Biochemist: The target is the Enterocin A immunity protein from Streptococcus, possibly a single domain of it, and the design is a 66-residue minibinder.

Target sequence: MTGLKWFAGGKERRKQAVAIIDEVIETIGDKPDYADLKQVLHSYRTELADSRSATPYILSRMSLEISEVVRKDQLTLSPFIEERMAELRKLLAIRYGY

Starting binder: SDEDNMSEGEIRAFIRFLRQQIRRVKELLRELYAAGNPKDASAIRYLEGALVDKQIQLARLIAKLQ

Predicted structure:
Amino acid sequence: MTGLKWFAGGKERRKQAVAIIDEVIETIGDKPDYADLKQVLHSYRTELADSRSATPYILSRMSLEISEVVRKDQLTLSPFIEERMAELRKLLAIRYGY
Amino acid sequence: SDEDNMSEGEIRAFIRFLRQQIRRVKELLRELYAAGNPKDASAIRYLEGALVDKQIQLARLIAKLQ
């Protein structure tokens, strides 16, 4: 499967990122332990949807802020959420020079 | 073609930014390894994955300048 190695552009990457973020937010629901993570995800979802800066830059900032929240709140991520978050991180690593 | 049309200068700025992020992730991991707290298992896994992915992104940006 080679789809993750090639993205058509920043618009498509943004759509994929937003879709993954929405899936994680929906899975988290109203669980209080995840309130901080949910807030970070909502904030970056808005930034991605509004195209406020270059998509790789937004995703890179989000990855770090997610890392800090997971550490700070000592979050336990289910295998499903971990896989979704890993896919979201991998959008950062794909693109440039293919 | 590139979706963001990043200039060489923008790529270099992003490289500097990624180096800062990688340093921060490494700092967080060092703190968690030193603490040895089992409750940090998910955080460590996420940070280790983030480190790898950022290092890959950094390498690809550097290669684009060559």

What does the site look like?

Structural biologist: It is mostly helical. Binder helix 1 follows the target from P56 to R71, while helix 2 shares that stretch and reaches across to target E82, R89 and L92. All the structures and binding changes here are computed predictions, not experimental observations. Each variant is built on the current lead, the best design so far, and compared with it.

Biochemist: Should L28I with N37D be considered a gain-of-binding variant?

Structural biologist: Yes, it is predicted to gain binding and becomes the current lead. On helix 1, isoleucine keeps leucine's contact with target R71 and adds E68. In the loop, asparagine only grazes target Q74, whereas aspartate, a good acceptor, hydrogen-bonds to it. Binder E3 loses its salt bridge to target R13. Either edit could supply the gain.

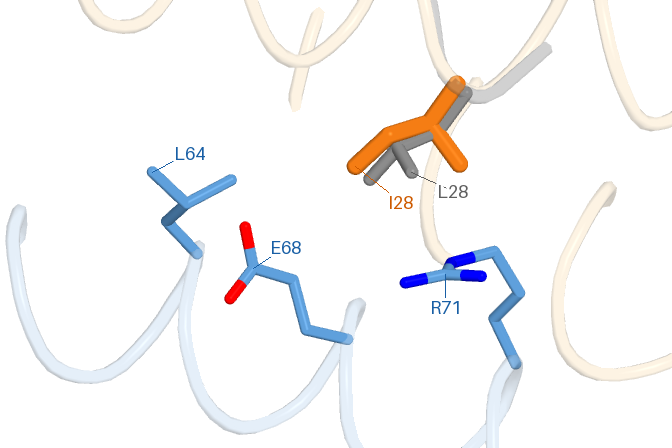
L28I beside target L64, E68 and R71, with the old side chain gray, the new one orange and target residues blue. The close-ups each come from a single predicted structure, whose polar contacts are dashed; the discussion ignores those that don't recur across predictions.

Biochemist: Is G49W with A50D deleterious to binding?

Structural biologist: Yes, it is predicted to be deleterious, so the current lead stays. On helix 2, glycine's backbone hydrogen bond to target R89 gives way to tryptophan packing. Aspartate presses against target S63, which alanine hardly reaches. Binder S42 loses contacts with target L77 and E82, and binder Q57 with target L92, suggesting that the added bulk disturbs the helix's fit.

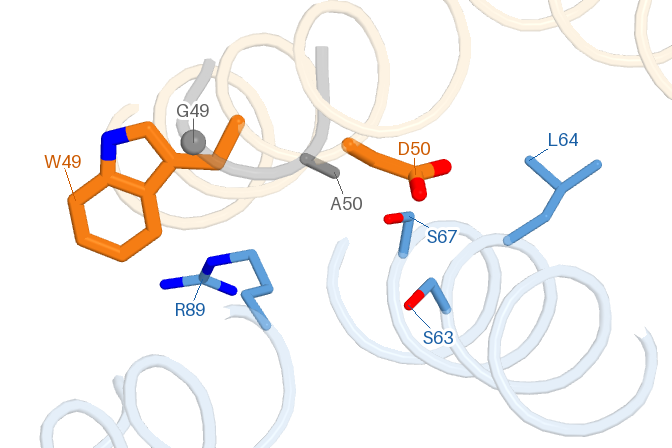
G49W and A50D with target S63, L64, S67 and R89.

Biochemist: Would D37S lose grip on the target?

Structural biologist: Yes, its modelled grip loosens, so D37 stays. The shorter serine gives up the hydrogen bond to target Q74, as does binder D40. A new bond from binder K54 to target S63 apparently cannot make up for that loop attachment.

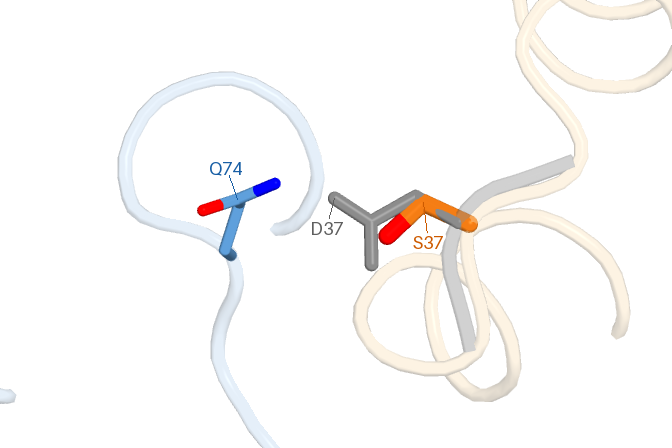
D37S beside target Q74.

Biochemist: What is the expected outcome of E3L with F14Y?

Structural biologist: Binding is expected to be greatly impaired, and neither is kept. In the N-terminal loop, glutamate rests against target G10, while leucine only brushes W6. On helix 1, tyrosine hydrogen-bonds to the target P56 backbone, and the ring trades S60 for I94. The pose shifts, and binder R60 loses its bond to target A93. This variant cannot separate the two edits.

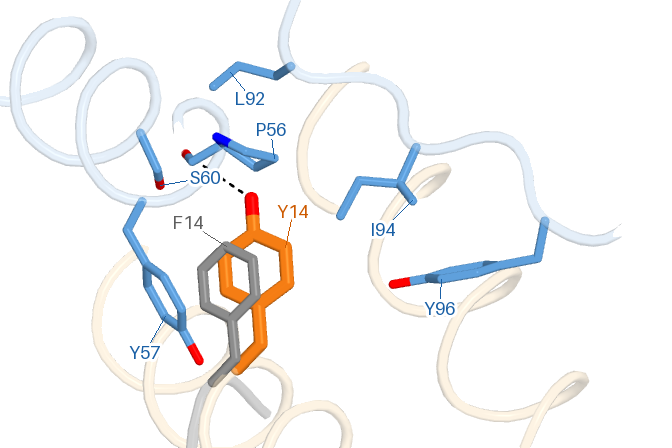
F14Y among target P56, Y57, S60 and I94.

Biochemist: Does L47S weaken the interaction?

Structural biologist: No, the predicted interaction tightens greatly, making this the current lead. Leucine on helix 2 merely leans on target S67, whereas serine hydrogen-bonds to it. Binder E31 gains a salt bridge to target R71, which binder I28 no longer packs against, and binder Y46 bonds to the target S63 backbone. A small polar partner probably suits S67 and lets the neighbors settle.

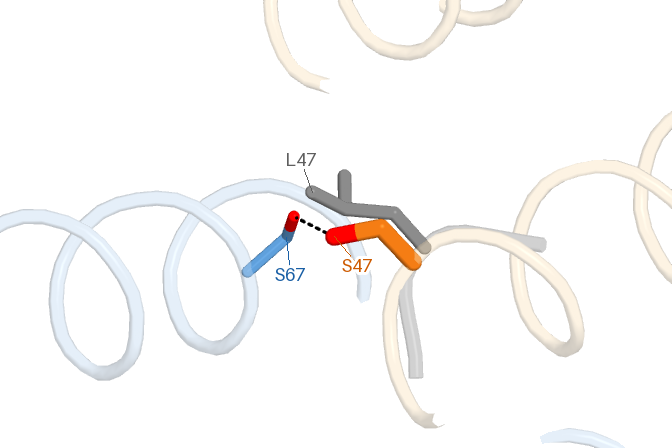
L47S beside target S67.

Biochemist: Does D2T count as a gain-of-binding variant?

Structural biologist: No, predicted binding is neutral, and D2 stays. Near the N-terminus, threonine forfeits aspartate's salt bridge to target R14 and finds no lasting partner, while binder K64 picks up target Y96. That bridge seems dispensable.

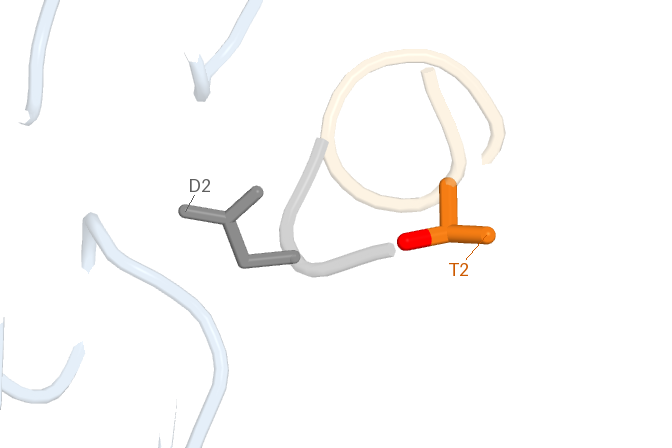
D2T, with the old binder laid onto the new pose and no target residue near enough to draw.

Biochemist: Are D53Y, K64M and L65I together deleterious?

Structural biologist: No, these helix 2 edits are predicted to be neutral and are not kept. Tyrosine lies against target R89 and K90, without aspartate's salt bridge to R89. Methionine exchanges lysine's hydrogen bond to target Y98 for contact with I94, and position 65 has no steady partner either way. New packing may offset the lost polar bonds.

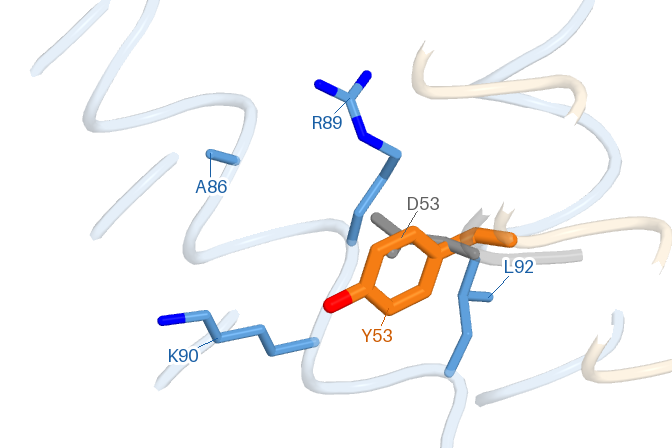
D53Y with target A86, R89, K90 and L92.

Biochemist: Would E3D with D53R loosen the binder's grip?

Structural biologist: No, the expected grip is about the same, so the current lead stands. At position 3, aspartate keeps the salt bridge to target R13 but not R95. Arginine at 53 loses the bridge to target R89, yet lies along R89 and K90. Tolerating this reversal suggests that 53 need not be acidic.

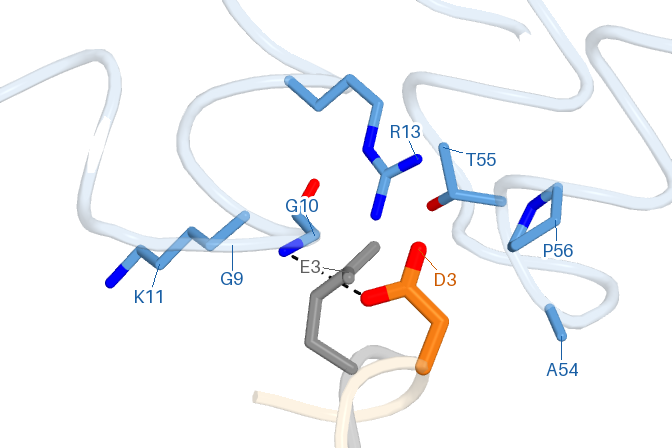
E3D near target G10, R13, T55 and P56.

Biochemist: How should V25F with D37Q compare with the current lead?

Structural biologist: Predicted binding is impaired, so both are dropped. On helix 1, valine scarcely meets target L64, while phenylalanine covers S63, L64 and S67. However, glutamine loses the bond to target Q74, and binder K39 and D40 let go of it too. That echoes D37S, although the bulky ring may share the blame.

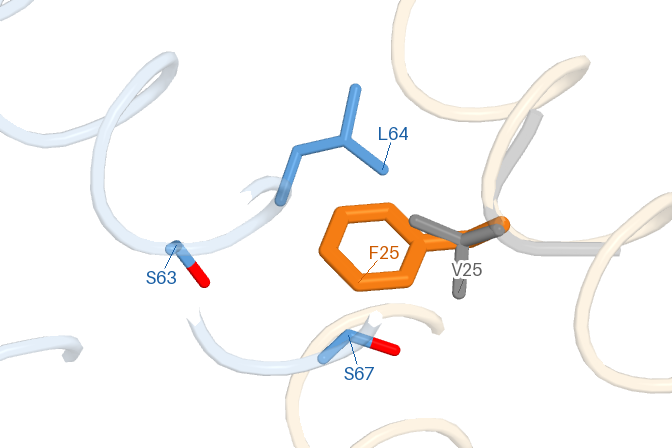
V25F with target S63, L64 and S67.

Biochemist: Does E3T with M6F weaken the interaction?

Structural biologist: No, the computed interaction is essentially unaffected, and neither is kept. Threonine gives up glutamate's salt bridges to target R13 and R95 and rests on P56. Methionine touches target Y96, whereas phenylalanine meets A54 and Y57. This loop seems able to settle in several comparable ways.

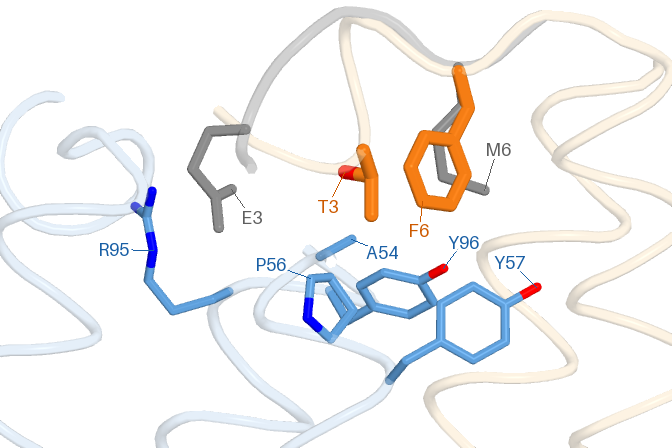
E3T and M6F near target A54, P56, Y57, R95 and Y96, with the old binder laid onto the new pose.

Biochemist: Is F14Y alone a gain-of-binding variant?

Structural biologist: No, predicted binding is neutral, and F14 stays. Both rings sit against target P56 and Y57, and tyrosine adds a bond to the P56 backbone. The earlier large loss may therefore reflect E3L, the combination, or the different lead behind that variant.

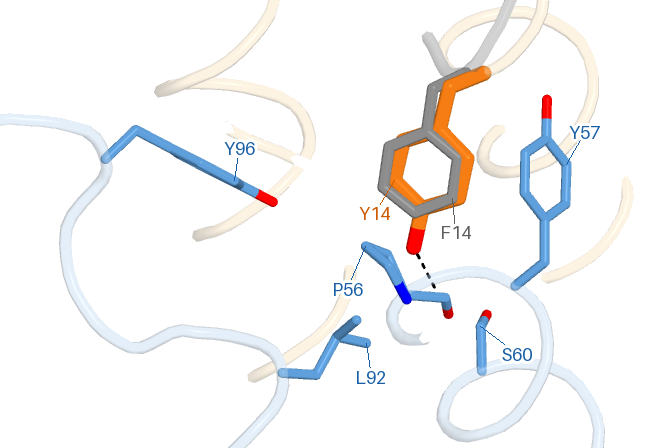
F14Y with target P56, Y57, S60, L92 and Y96.

Biochemist: Is E3D by itself deleterious?

Structural biologist: No, it is modelled as neutral, so E3 remains. Glutamate bridges to target R13 and R95, while the shorter aspartate pairs with R14 and hydrogen-bonds to T55. Binder D4 takes over the bridge to target R13, so neighboring acids appear to cover for each other.

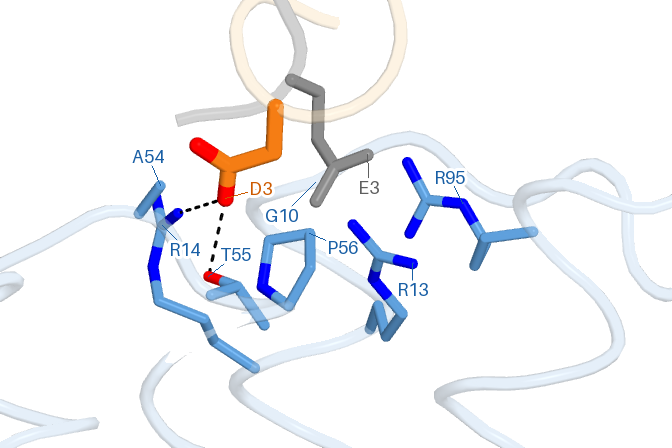
E3D among target R13, R14, T55 and R95.

Biochemist: Would a variant with F17V, S42Y and Q57Y lose grip?

Structural biologist: No, its predicted grip tightens, and it becomes the current lead. On helix 1, valine keeps target Y57 but gives up S60 and R61. On helix 2, Y42 replaces serine's hydrogen bonds to target L77 and E82 with packing against V70, L77 and E82. Binder Y57 keeps glutamine's contact with target L92 and adds P56. Binder Y46 and K54 also lose hydrogen bonds. Covering nonpolar surface with two rings may outweigh these losses, but no edit can be credited alone.

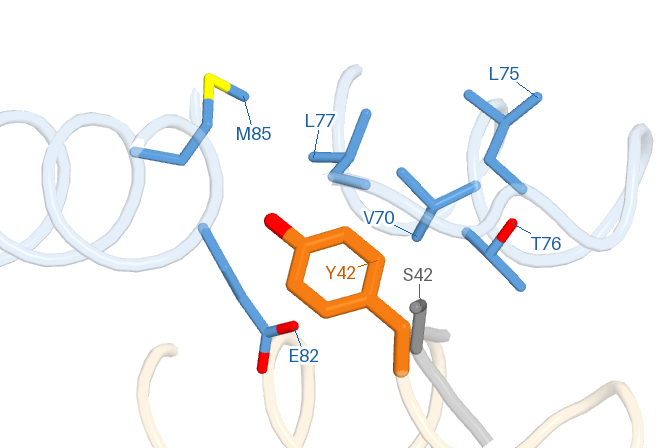
S42Y with target V70, T76, L77, E82 and M85.

Biochemist: What should we expect from R60F?

Structural biologist: Expected binding is comparable, so R60 stays. Late in helix 2, arginine hydrogen-bonds to the backbone of target A93 and I94 but sits near the positive R95. Phenylalanine makes no lasting contact. Relief from repulsion may balance the lost bonds.

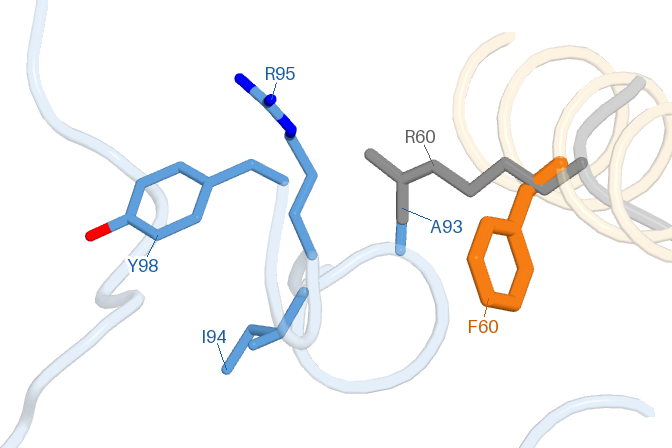
R60F near target A93, I94, R95 and Y98.

Biochemist: Do L18F, I28V and D53S together weaken the interaction?

Structural biologist: Yes, the computed interaction weakens, and none is kept. On helix 1, F18 reaches target S60 and L92, where leucine only skims S60, but binder F14 loses target P56 and S60. Valine retains only target R71 of isoleucine's partners, dropping S67 and E68. Serine swaps the salt bridge to target R89 for a bond to its backbone. Crowding near binder F14 or thinner packing at 28 could be responsible.

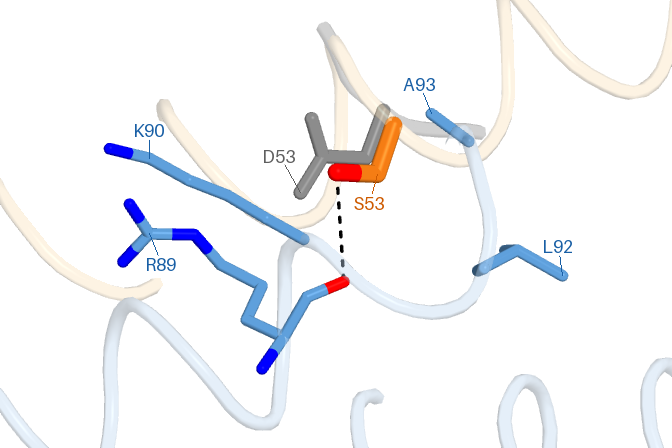
D53S with target R89, K90, L92 and A93.

Biochemist: Do E3D, V17A and Y57I make a gain-of-binding variant?

Structural biologist: No, predicted binding is neutral, and the current lead stands. Aspartate leaves target R13 and P56 for G9. Alanine hardly reaches target Y57, which valine contacts, and isoleucine keeps target L92 but loses P56. In this combination, binder positions 17 and 57 seem to tolerate smaller nonpolar side chains.

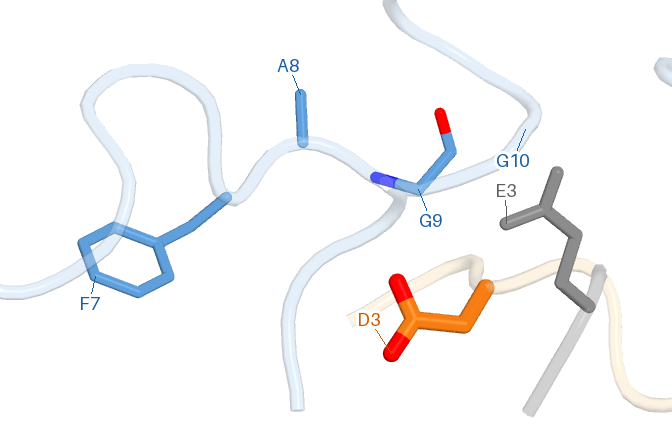
E3D near target F7, A8, G9 and G10, with the old binder laid onto the new pose.

Biochemist: Is V25M with Y46V deleterious?

Structural biologist: Yes, it is predicted to be deleterious, so both are dropped. Methionine extends to target L64 and S67, beyond valine's reach. On helix 2, however, tyrosine spans target S63, I66, S67 and R89, and V46 keeps only S67. Binder I28 and Y42 lose contacts too. Removing that broad ring is a plausible cause, though both variants that enlarge position 25 fare worse.

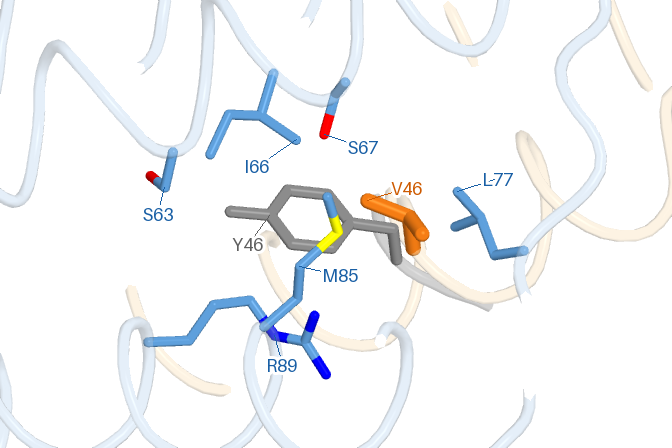
Y46V among target S63, I66, S67, M85 and R89.

Biochemist: Would D4L, R24H and I28K loosen the grip?

Structural biologist: No, the modelled grip stays about the same, and none is kept. Loop position 4 has no steady partner either way. On helix 1, histidine replaces arginine's salt bridge to target E68 with a hydrogen bond and removes a positive charge near R71. Lysine puts one back nearby and loses target S67 and E68. Binder Q21, E31 and S47 also lose polar contacts, so the contacts do not explain the neutral result.

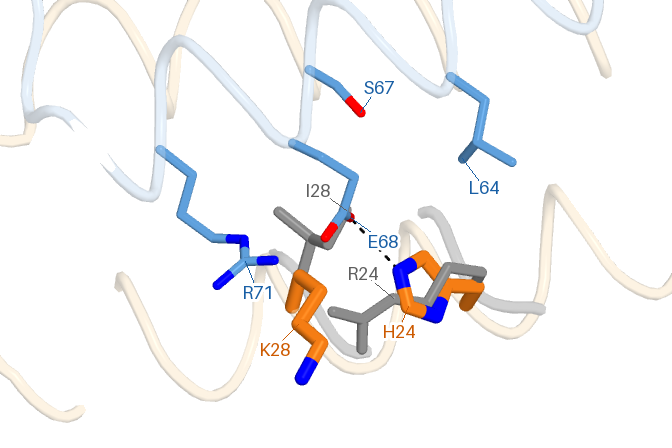
R24H and I28K with target L64, S67, E68 and R71.

Biochemist: What is the expected outcome of I28H, Y42K and Y46D?

Structural biologist: Predicted binding is greatly impaired, and the current lead stays. The original residues together cover a surface including target I66, S67, V70, R71 and L77. The variant cannot be placed reliably, so its contacts are unknown. Replacing both rings with charged side chains probably removes important packing, although histidine may contribute.

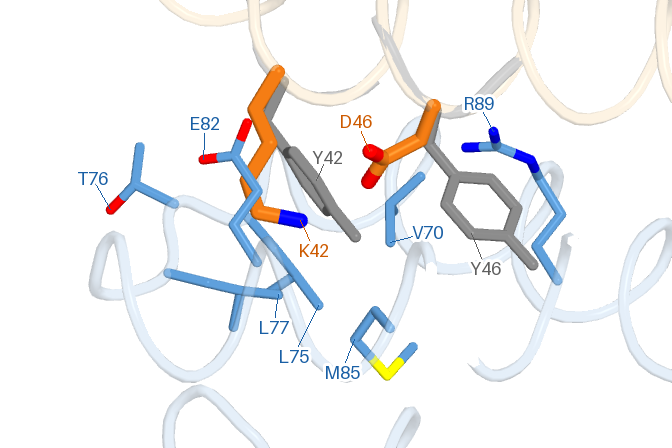
Y42K and Y46D near target V70, L77, E82, M85 and R89, with the variant laid onto the earlier design's pose.

Biochemist: Which design is best overall?

Structural biologist: The one carrying F17V, L28I, N37D, S42Y, L47S and Q57Y. Its predicted binding is far better than the starting design's, and its interface is modelled with confidence.

Final binder: SDEDNMSEGEIRAFIRVLRQQIRRVKEILRELYAAGDPKDAYAIRYSEGALVDKQIYLARLIAKLQ

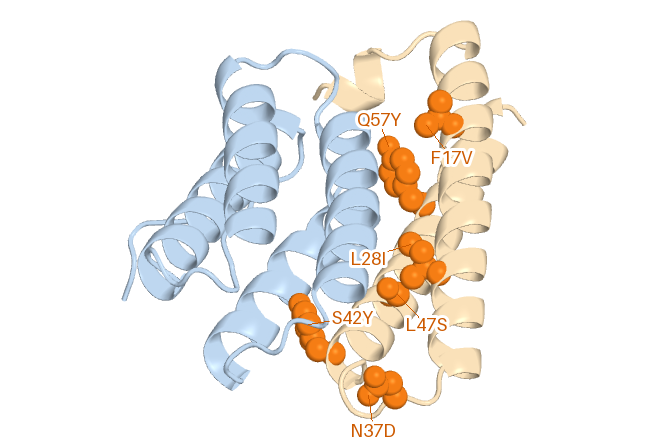
The final complex, with the target pale blue, the binder pale orange and side chains that differ from the start as orange spheres.

Biochemist: What does this target want from a binder?

Structural biologist: The predictions favor a small polar side chain at 47, facing target S67, and aspartate at 37, holding the loop to target Q74. Single edits support both. Evidence from combined edits favors tyrosine at 42 over target V70 and L77, tyrosine at 46 across I66 and R89, and isoleucine at 28 beside E68 and R71. An aromatic ring at 14 covers target P56 and Y57, while tyrosine or isoleucine at binder 57 can cover target L92.

The N-terminal loop and positions 53 and 60 are mostly forgiving, so an individual salt bridge or hydrogen bond need not matter. The predictions argue against breaking the attachment to target Q74 and, less certainly because those edits come in groups, against adding bulk at 18, 25, 49 or 50, shrinking 46, or replacing the rings at 42 and 46 with charges.